# Reshaping a nanobody's loops against a Lentzea DUF4240 protein

The surface this nanobody covers is a patchwork of helix, loop and strand, with acidic side chains scattered among prolines, methionines and a tryptophan. It belongs to a DUF4240 domain-containing protein from Lentzea.

Target sequence, possibly a single domain: MTEFWDIIGENTLRTEADVDAALARVSARLAPLPTYDLLNFVDGLHEALFRLDRRQFAEIPVFVRDLVIPQSEDGFQYARCACVLAGRRVFEEVLATGEGFEPFTVPELQSERLLYLAGEHYEAKMGFPMEHRRTFPIDMMSNPDGWDSH

Starting nanobody: EVQLVESGGGLVQPGGSLRLSCAASGRTSNTLFSGWYRQAPGKGRELVAGISSSGKYTGYADSVKGRFTISRDNAKNTLYLQMNSLRPEDTAVYYCAFTPVRGRGSSSRTKTYWGQGTLVTVSS

Computed backbone of the complex, before any changes:
Amino acid sequence: MTEFWDIIGENTLRTEADVDAALARVSARLAPLPTYDLLNFVDGLHEALFRLDRRQFAEIPVFVRDLVIPQSEDGFQYARCACVLAGRRVFEEVLATGEGFEPFTVPELQSERLLYLAGEHYEAKMGFPMEHRRTFPIDMMSNPDGWDSH
Amino acid sequence: EVQLVESGGGLVQPGGSLRLSCAASGRTSNTLFSGWYRQAPGKGRELVAGISSSGKYTGYADSVKGRFTISRDNAKNTLYLQMNSLRPEDTAVYYCAFTPVRGRGSSSRTKTYWGQGTLVTVSS
Repeated sequence: MTEFWDIIGENTLRTEADVDAALARVSARLAPLPTYDLLNFVDGLHEALFRLDRRQFAEIPVFVRDLVIPQSEDGFQYARCACVLAGRRVFEEVLATGEGFEPFTVPELQSERLLYLAGEHYEAKMGFPMEHRRTFPIDMMSNPDGWDSH
Repeated sequence: EVQLVESGGGLVQPGGSLRLSCAASGRTSNTLFSGWYRQAPGKGRELVAGISSSGKYTGYADSVKGRFTISRDNAKNTLYLQMNSLRPEDTAVYYCAFTPVRGRGSSSRTKTYWGQGTLVTVSS
């Protein structure tokens, strides 16, 4: 059984090209895996995204020219994907300290594709889509512990 | 549902100061961003200042930067706008706004809650 963070690896994400290269490495590690490990990867990913679903990370603004605007629901999901894609060390530090999430909110680092890689490999092997198991919800504000007023 | 009540507007001479308050009631826990907007006669509503729910992040329109300060008191669920060095072009109706997060299976766009507004007139 291949561990979730071994599949993600540790990736320095400074540019869109870095994100693309990291996603390619993750995809390559998923490709030979049996379907059981693809299902486990999705569960691990959803748990990680759920743990990052916190007000303090969602409220970080996006700078677009002269405007300071909140992250959209989709943008926050993609920023969380980027944080996970950076690897276990960065992920755990962000959760423990509450610092270091801000760099992942930039549009160039949006890592939406991470959500779909395992399902794509599953469908390629089985000839039908992965049956989605919802161990953790990943929509914004799904984690009450991250959004409770106190 | 959120209800917002602005206060603190009035008539003031150029160079003067006013402090606007916005008392919020109802559920505000799903709000990430709050702010003050203004609307001068014949113009659209424009963002003046915004603040995140924690108070950590603030932003200002260029026309008010350095003169206006947004703040919040989360214990009182109240948003403030300190307006200094007021100019005639600051004359407008000022509105507070709370913008909820679109979450939990909502099929509609996020609906911003608005107060009824408070008039600020800057004139000699």

Nothing here is measured: the structures, and the effect of every change, are inferred from computed models. Numbering runs sequentially along each chain, not by an antibody scheme. Each mutant is built on, and compared with, the best design so far, called the parent. Changes are always in the binder.

## R27Q, S54L, V101A, G103N

Q: Would the binder bind better or worse after R27Q, S54L, V101A and G103N?

A: Worse, the prediction says. In the parent, CDR2's S54 hydrogen-bonds to target E59 and CDR3's V101 rests against target M140, while R27 and G103 do little. Leucine has no hydroxyl to offer E59, a possible cause, but the mutant's placement is too uncertain to tell.

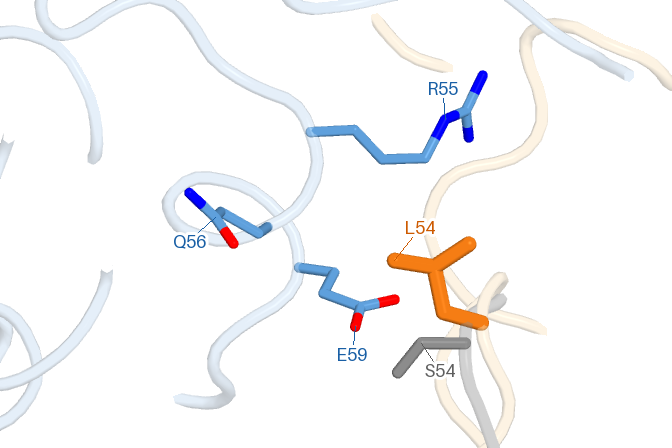
S54L near target R55, Q56 and E59, with the old side chain gray, the new one orange and target residues blue. In every panel, a dashed line is a polar contact in that particular model; a bond that most other predictions lack is treated as absent in the text.

## S52P, V101I

Q: Good or bad for binding: S52P with V101I?

A: Bad, as modelled, with no reliable pose. CDR2's S52 normally lies against target E59, and proline could distort that loop. Isoleucine adds bulk where V101 meets target M140.

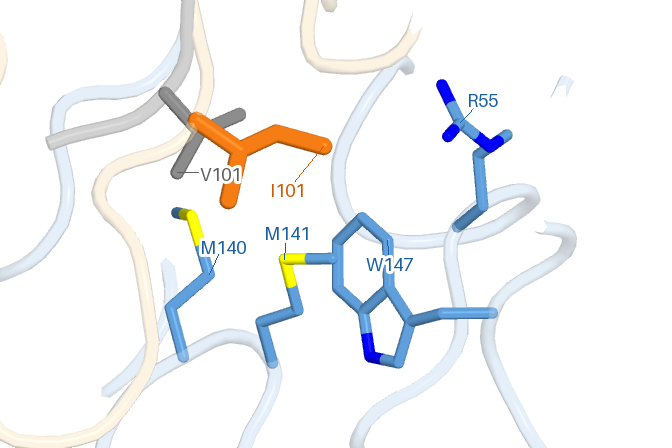
V101I beside target R55, M140, M141 and W147.

## S52I, G103S

Q: Should S52I with G103S be avoided?

A: Yes, predicted binding drops, and the docking is unresolved. G103 only grazes the target, so suspicion falls on replacing a small polar serine with a greasy branch beside target E59.

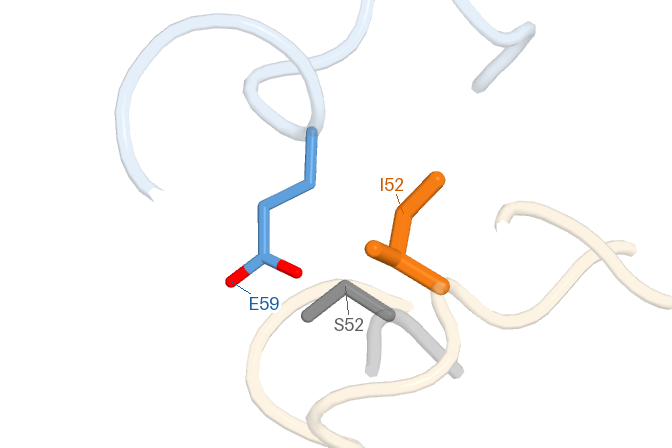
S52I next to target E59.

## S53G, R102T

Q: If S53G and R102T went into the binder, would the complex be more or less stable?

A: Much more stable, by prediction. CDR2's G53 gives up serine's side-chain hydrogen bond to target E59 but keeps the backbone one. In CDR3, R102 only brushed target E73, and T102 has no lasting contact.

The pose shifts. CDR1's N30 gains contact with target R55 and W147 and hydrogen-bonds to the backbone of target D148, while S29 lets go of target R55 and Y57 leaves target E59. This reseating may explain the gain, though neither change can claim it alone. The mutant becomes the parent.

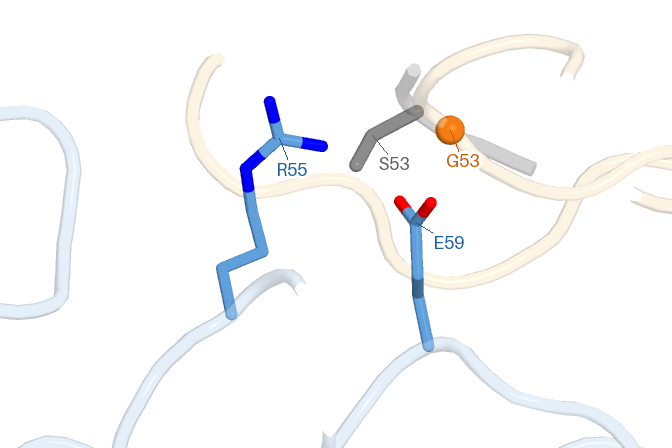
S53G with target R55 and E59.

## N30Q, F33H, S52I, G53D

Q: Would binding be better or worse after N30Q, F33H, S52I and G53D?

A: Far worse, apparently, and the model cannot place the binder with confidence. Aspartate at 53 may repel target E59. Meanwhile, glutamine lengthens the well-nestled N30, and histidine makes CDR1's contact with target V68 and P70 more polar.

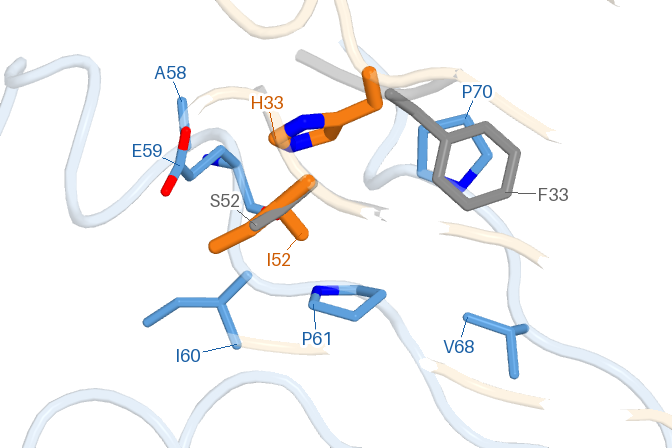
F33H and S52I, laid onto the parent's pose, near target E59, V68 and P70.

## N30K, L32N, G59L, G105S

Q: Good or bad for binding: N30K, L32N, G59L and G105S?

A: Bad, by prediction. The pose moves, and K30 meets target R55 and H150 but loses the hydrogen bond to target D148. CDR1's L32 was tucked against target A58, E59, M140 and W147, whereas N32 just skims E59. CDR2's L59 gains target V68 and S105 grazes target E73, evidently too little compensation.

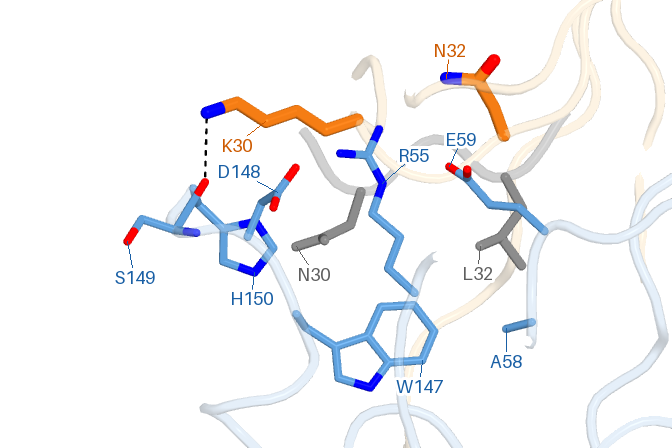
N30K and L32N near target R55, E59, W147 and H150.

## N30Y, G105N

Q: Should N30Y with G105N be avoided?

A: Yes, modelled binding falls sharply. Y30 still touches target M141 and W147, but loses target R55 and D148, hydrogen bond included. CDR3's position 105 is peripheral before and after, so losing asparagine's compact amide is the likelier cause.

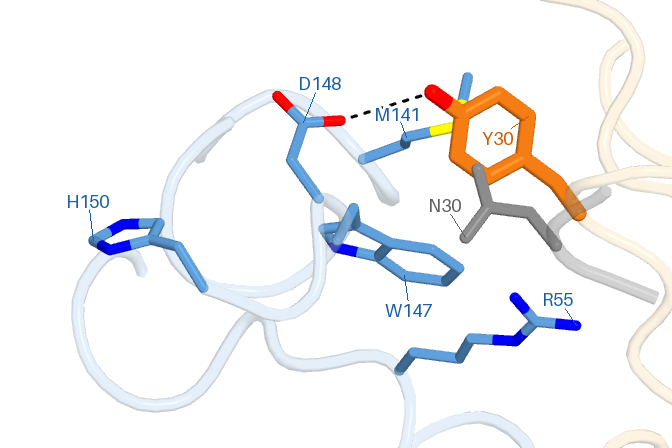
N30Y among target R55, M141, W147 and D148.

## N30R, L32K, F33M, S54W

Q: With N30R, L32K, F33M and S54W, would the complex be more or less stable?

A: Much less stable in the model, which finds no dependable arrangement. Positive charges at 30 and 32 would sit near target R55, and S54's hydroxyl is gone from target E59. Methionine also replaces the ring against target P70.

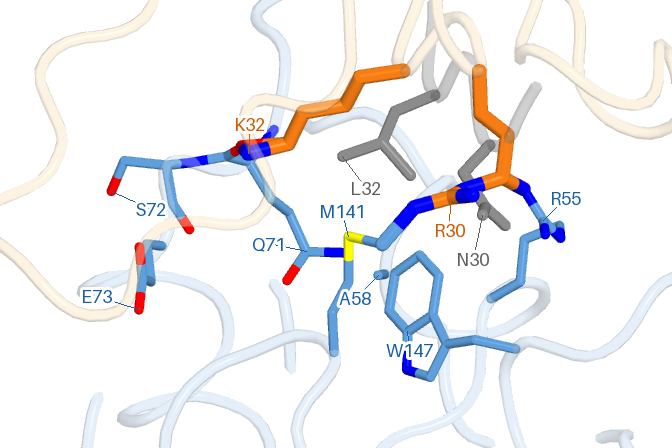
L32K and N30R near target R55, A58, M141 and W147.

## T31K, F33I, S52L, Y57T

Q: Would the binder bind better or worse after T31K, F33I, S52L and Y57T?

A: Far worse, as predicted, with no settled pose. CDR2's Y57 lies against target I60 and P61 and hydrogen-bonds to target E102, a span threonine probably cannot cover. The contacts of F33 and S52 are also at stake, while T31 had little to lose.

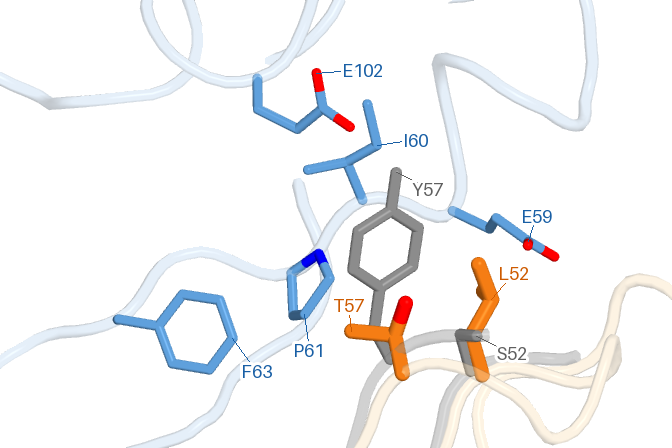
Y57T and S52L, laid onto the parent's pose, near target E59, P61 and E102.

## F33W, S52N, K56L, G105F

Q: Good or bad for binding: F33W, S52N, K56L and G105F?

A: Very bad, computationally, and no convincing complex forms. Leucine cannot keep the salt bridge between CDR2's K56 and target E99. The other changes all add bulk, which might crowd target P70 or E59.

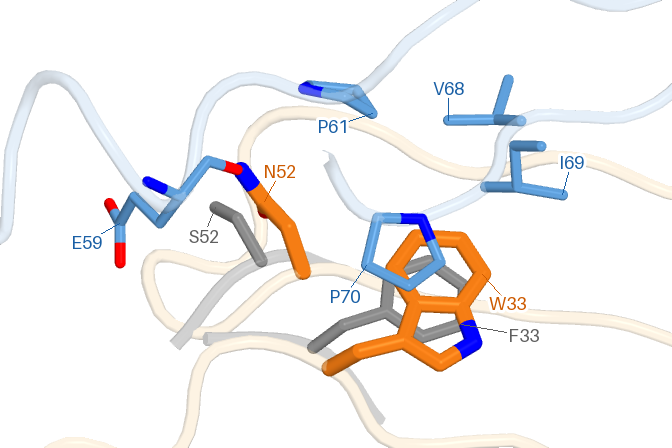
F33W and S52N near target E59, V68 and P70.

## S29Y, N30W, T31F, V101L

Q: Should S29Y, N30W, T31F and V101L together be avoided?

A: Yes, expected binding plunges and the pose is uncertain. S29 and N30 hydrogen-bond to the target backbone at H150 and D148, which a run of aromatic rings would probably disrupt. Leucine may also crowd target M140, M141 and W147, where V101 sits.

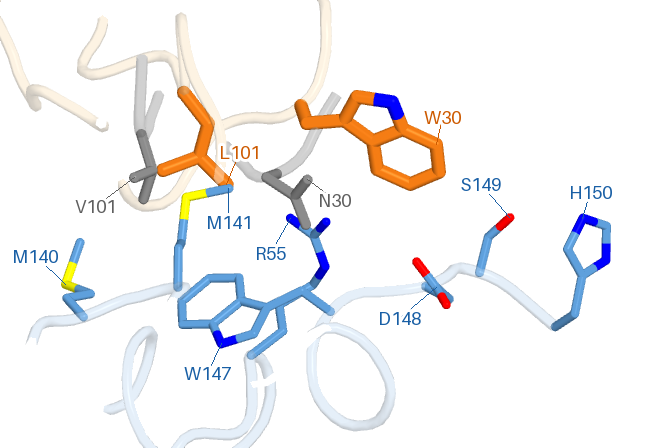
N30W and V101L around target M140, M141, W147 and D148.

## G53D, S54D, Y57F, T58L

Q: Would G53D, S54D, Y57F and T58L make the complex more or less stable?

A: Much less stable, the model suggests, without a trustworthy pose. The aspartates bring negative charge to the CDR2 stretch that holds acidic target E59. Phenylalanine lacks Y57's hydroxyl for target E102, while T58 was marginal.

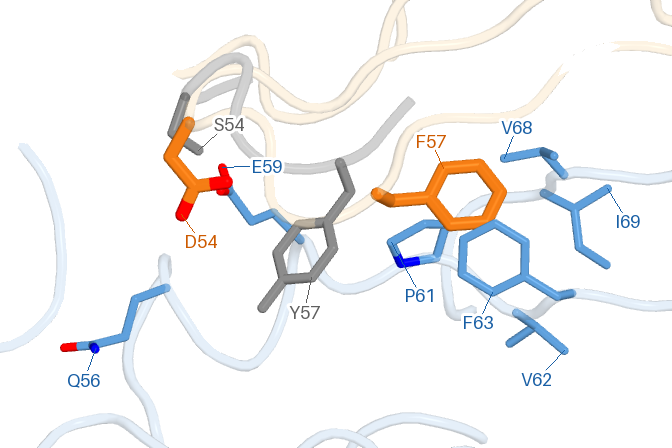
Y57F and S54D, laid onto the parent's pose, near target E59, P61 and F63.

## F33N, G105D

Q: Would binding be better or worse after F33N and G105D?

A: Worse, by prediction. N33 keeps target P70 but loses target V68, plausibly because a small amide covers less nonpolar surface than a ring. G105 grazed target M140 and S142, and D105 makes no consistent contact.

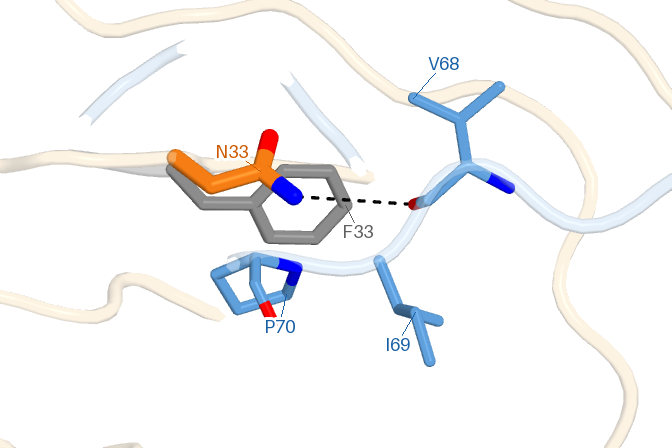
F33N beside target V68, I69 and P70.

## L32F, S52D, Y57D, T99Q

Q: Good or bad for binding: L32F, S52D, Y57D and T99Q?

A: Very bad, as modelled, with the docking unresolved. The aspartates replace residues touching target E59 and E102, so repulsion is plausible. L32 and CDR3's T99, which rests on target P70, both grow as well.

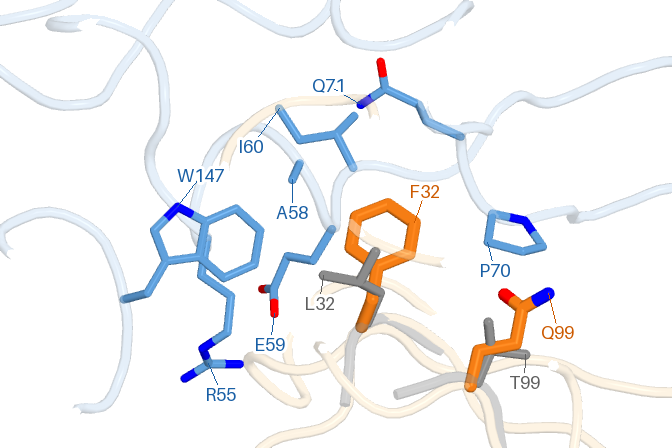
L32F and T99Q, laid onto the parent's pose, near target A58, P70 and W147.

## F33V, V101P

Q: Should F33V with V101P be avoided?

A: Yes, predicted binding weakens. V33 adds target P61 and I69 to its contacts, but P101 leaves target M140, M141 and W147. As the pose shifts, framework residues Y37 and L47 gain contacts while N30 loses target R55, M141 and W147. The abandoned patch seems to matter more.

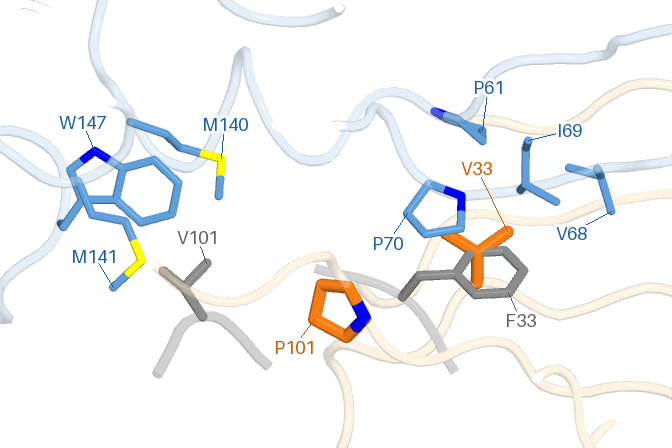
F33V and V101P with target V68, P70, M140, M141 and W147.

## V101A, G103R, S106G, T110I

Q: With V101A, G103R, S106G and T110I in CDR3, would the complex be more or less stable?

A: More stable, the model predicts. A101 keeps valine's contacts with target M140, M141 and W147, and R103 leans on target M141. I110 retains threonine's backbone hydrogen bond to target E73 and its contact with target M140, and now packs against target S72 and E73.

G106 makes no steady contact, and target M140 gains binder S108 but loses L32. Fuller CDR3 packing may explain the gain, though no change is isolated. All four are kept.

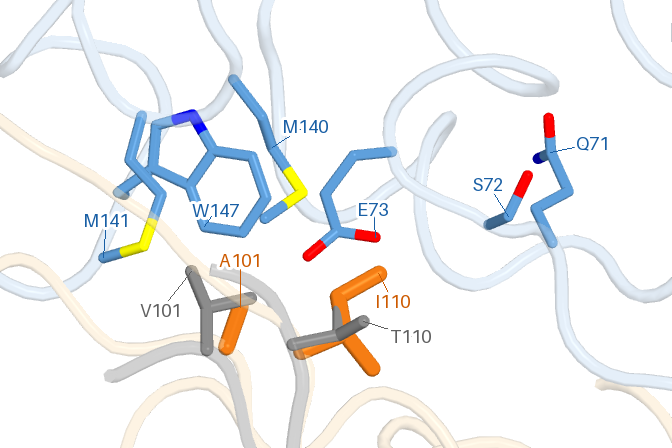
T110I and V101A near target S72, E73, M140, M141 and W147.

## What this target wants

The best design carries S53G, V101A, R102T, G103R, S106G and T110I. Its predicted binding is far better than the starting nanobody's, though the modelled interface is only moderately confident.

Final sequence: EVQLVESGGGLVQPGGSLRLSCAASGRTSNTLFSGWYRQAPGKGRELVAGISGSGKYTGYADSVKGRFTISRDNAKNTLYLQMNSLRPEDTAVYYCAFTPATRRGGSSRIKTYWGQGTLVTVSS

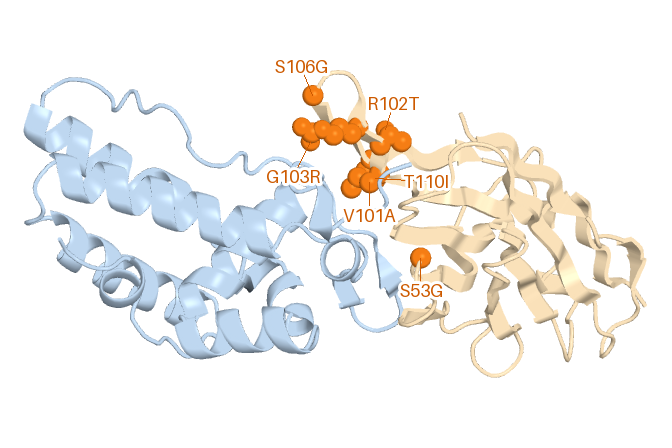
The final complex, target pale blue and binder pale orange, with side chains that differ from the start as orange spheres.

The predictions favor a small, uncharged S52–G53–S54 stretch hydrogen-bonding to target E59, with K56 paired to target E99 and Y57's hydroxyl reaching target E102. In CDR1, they favor N30's compact amide at the backbone of target D148, hydrophobic L32 against target A58 and W147, and F33's ring over target V68 and P70. In CDR3, they favor alanine or valine at 101 against target M140, M141 and W147, with R103, S108 and I110 packing alongside.

They disfavor aspartates near target E59 or E102, larger side chains at 30 or 52, and replacing F33. Since every mutant combines changes, these preferences for individual positions remain inferences.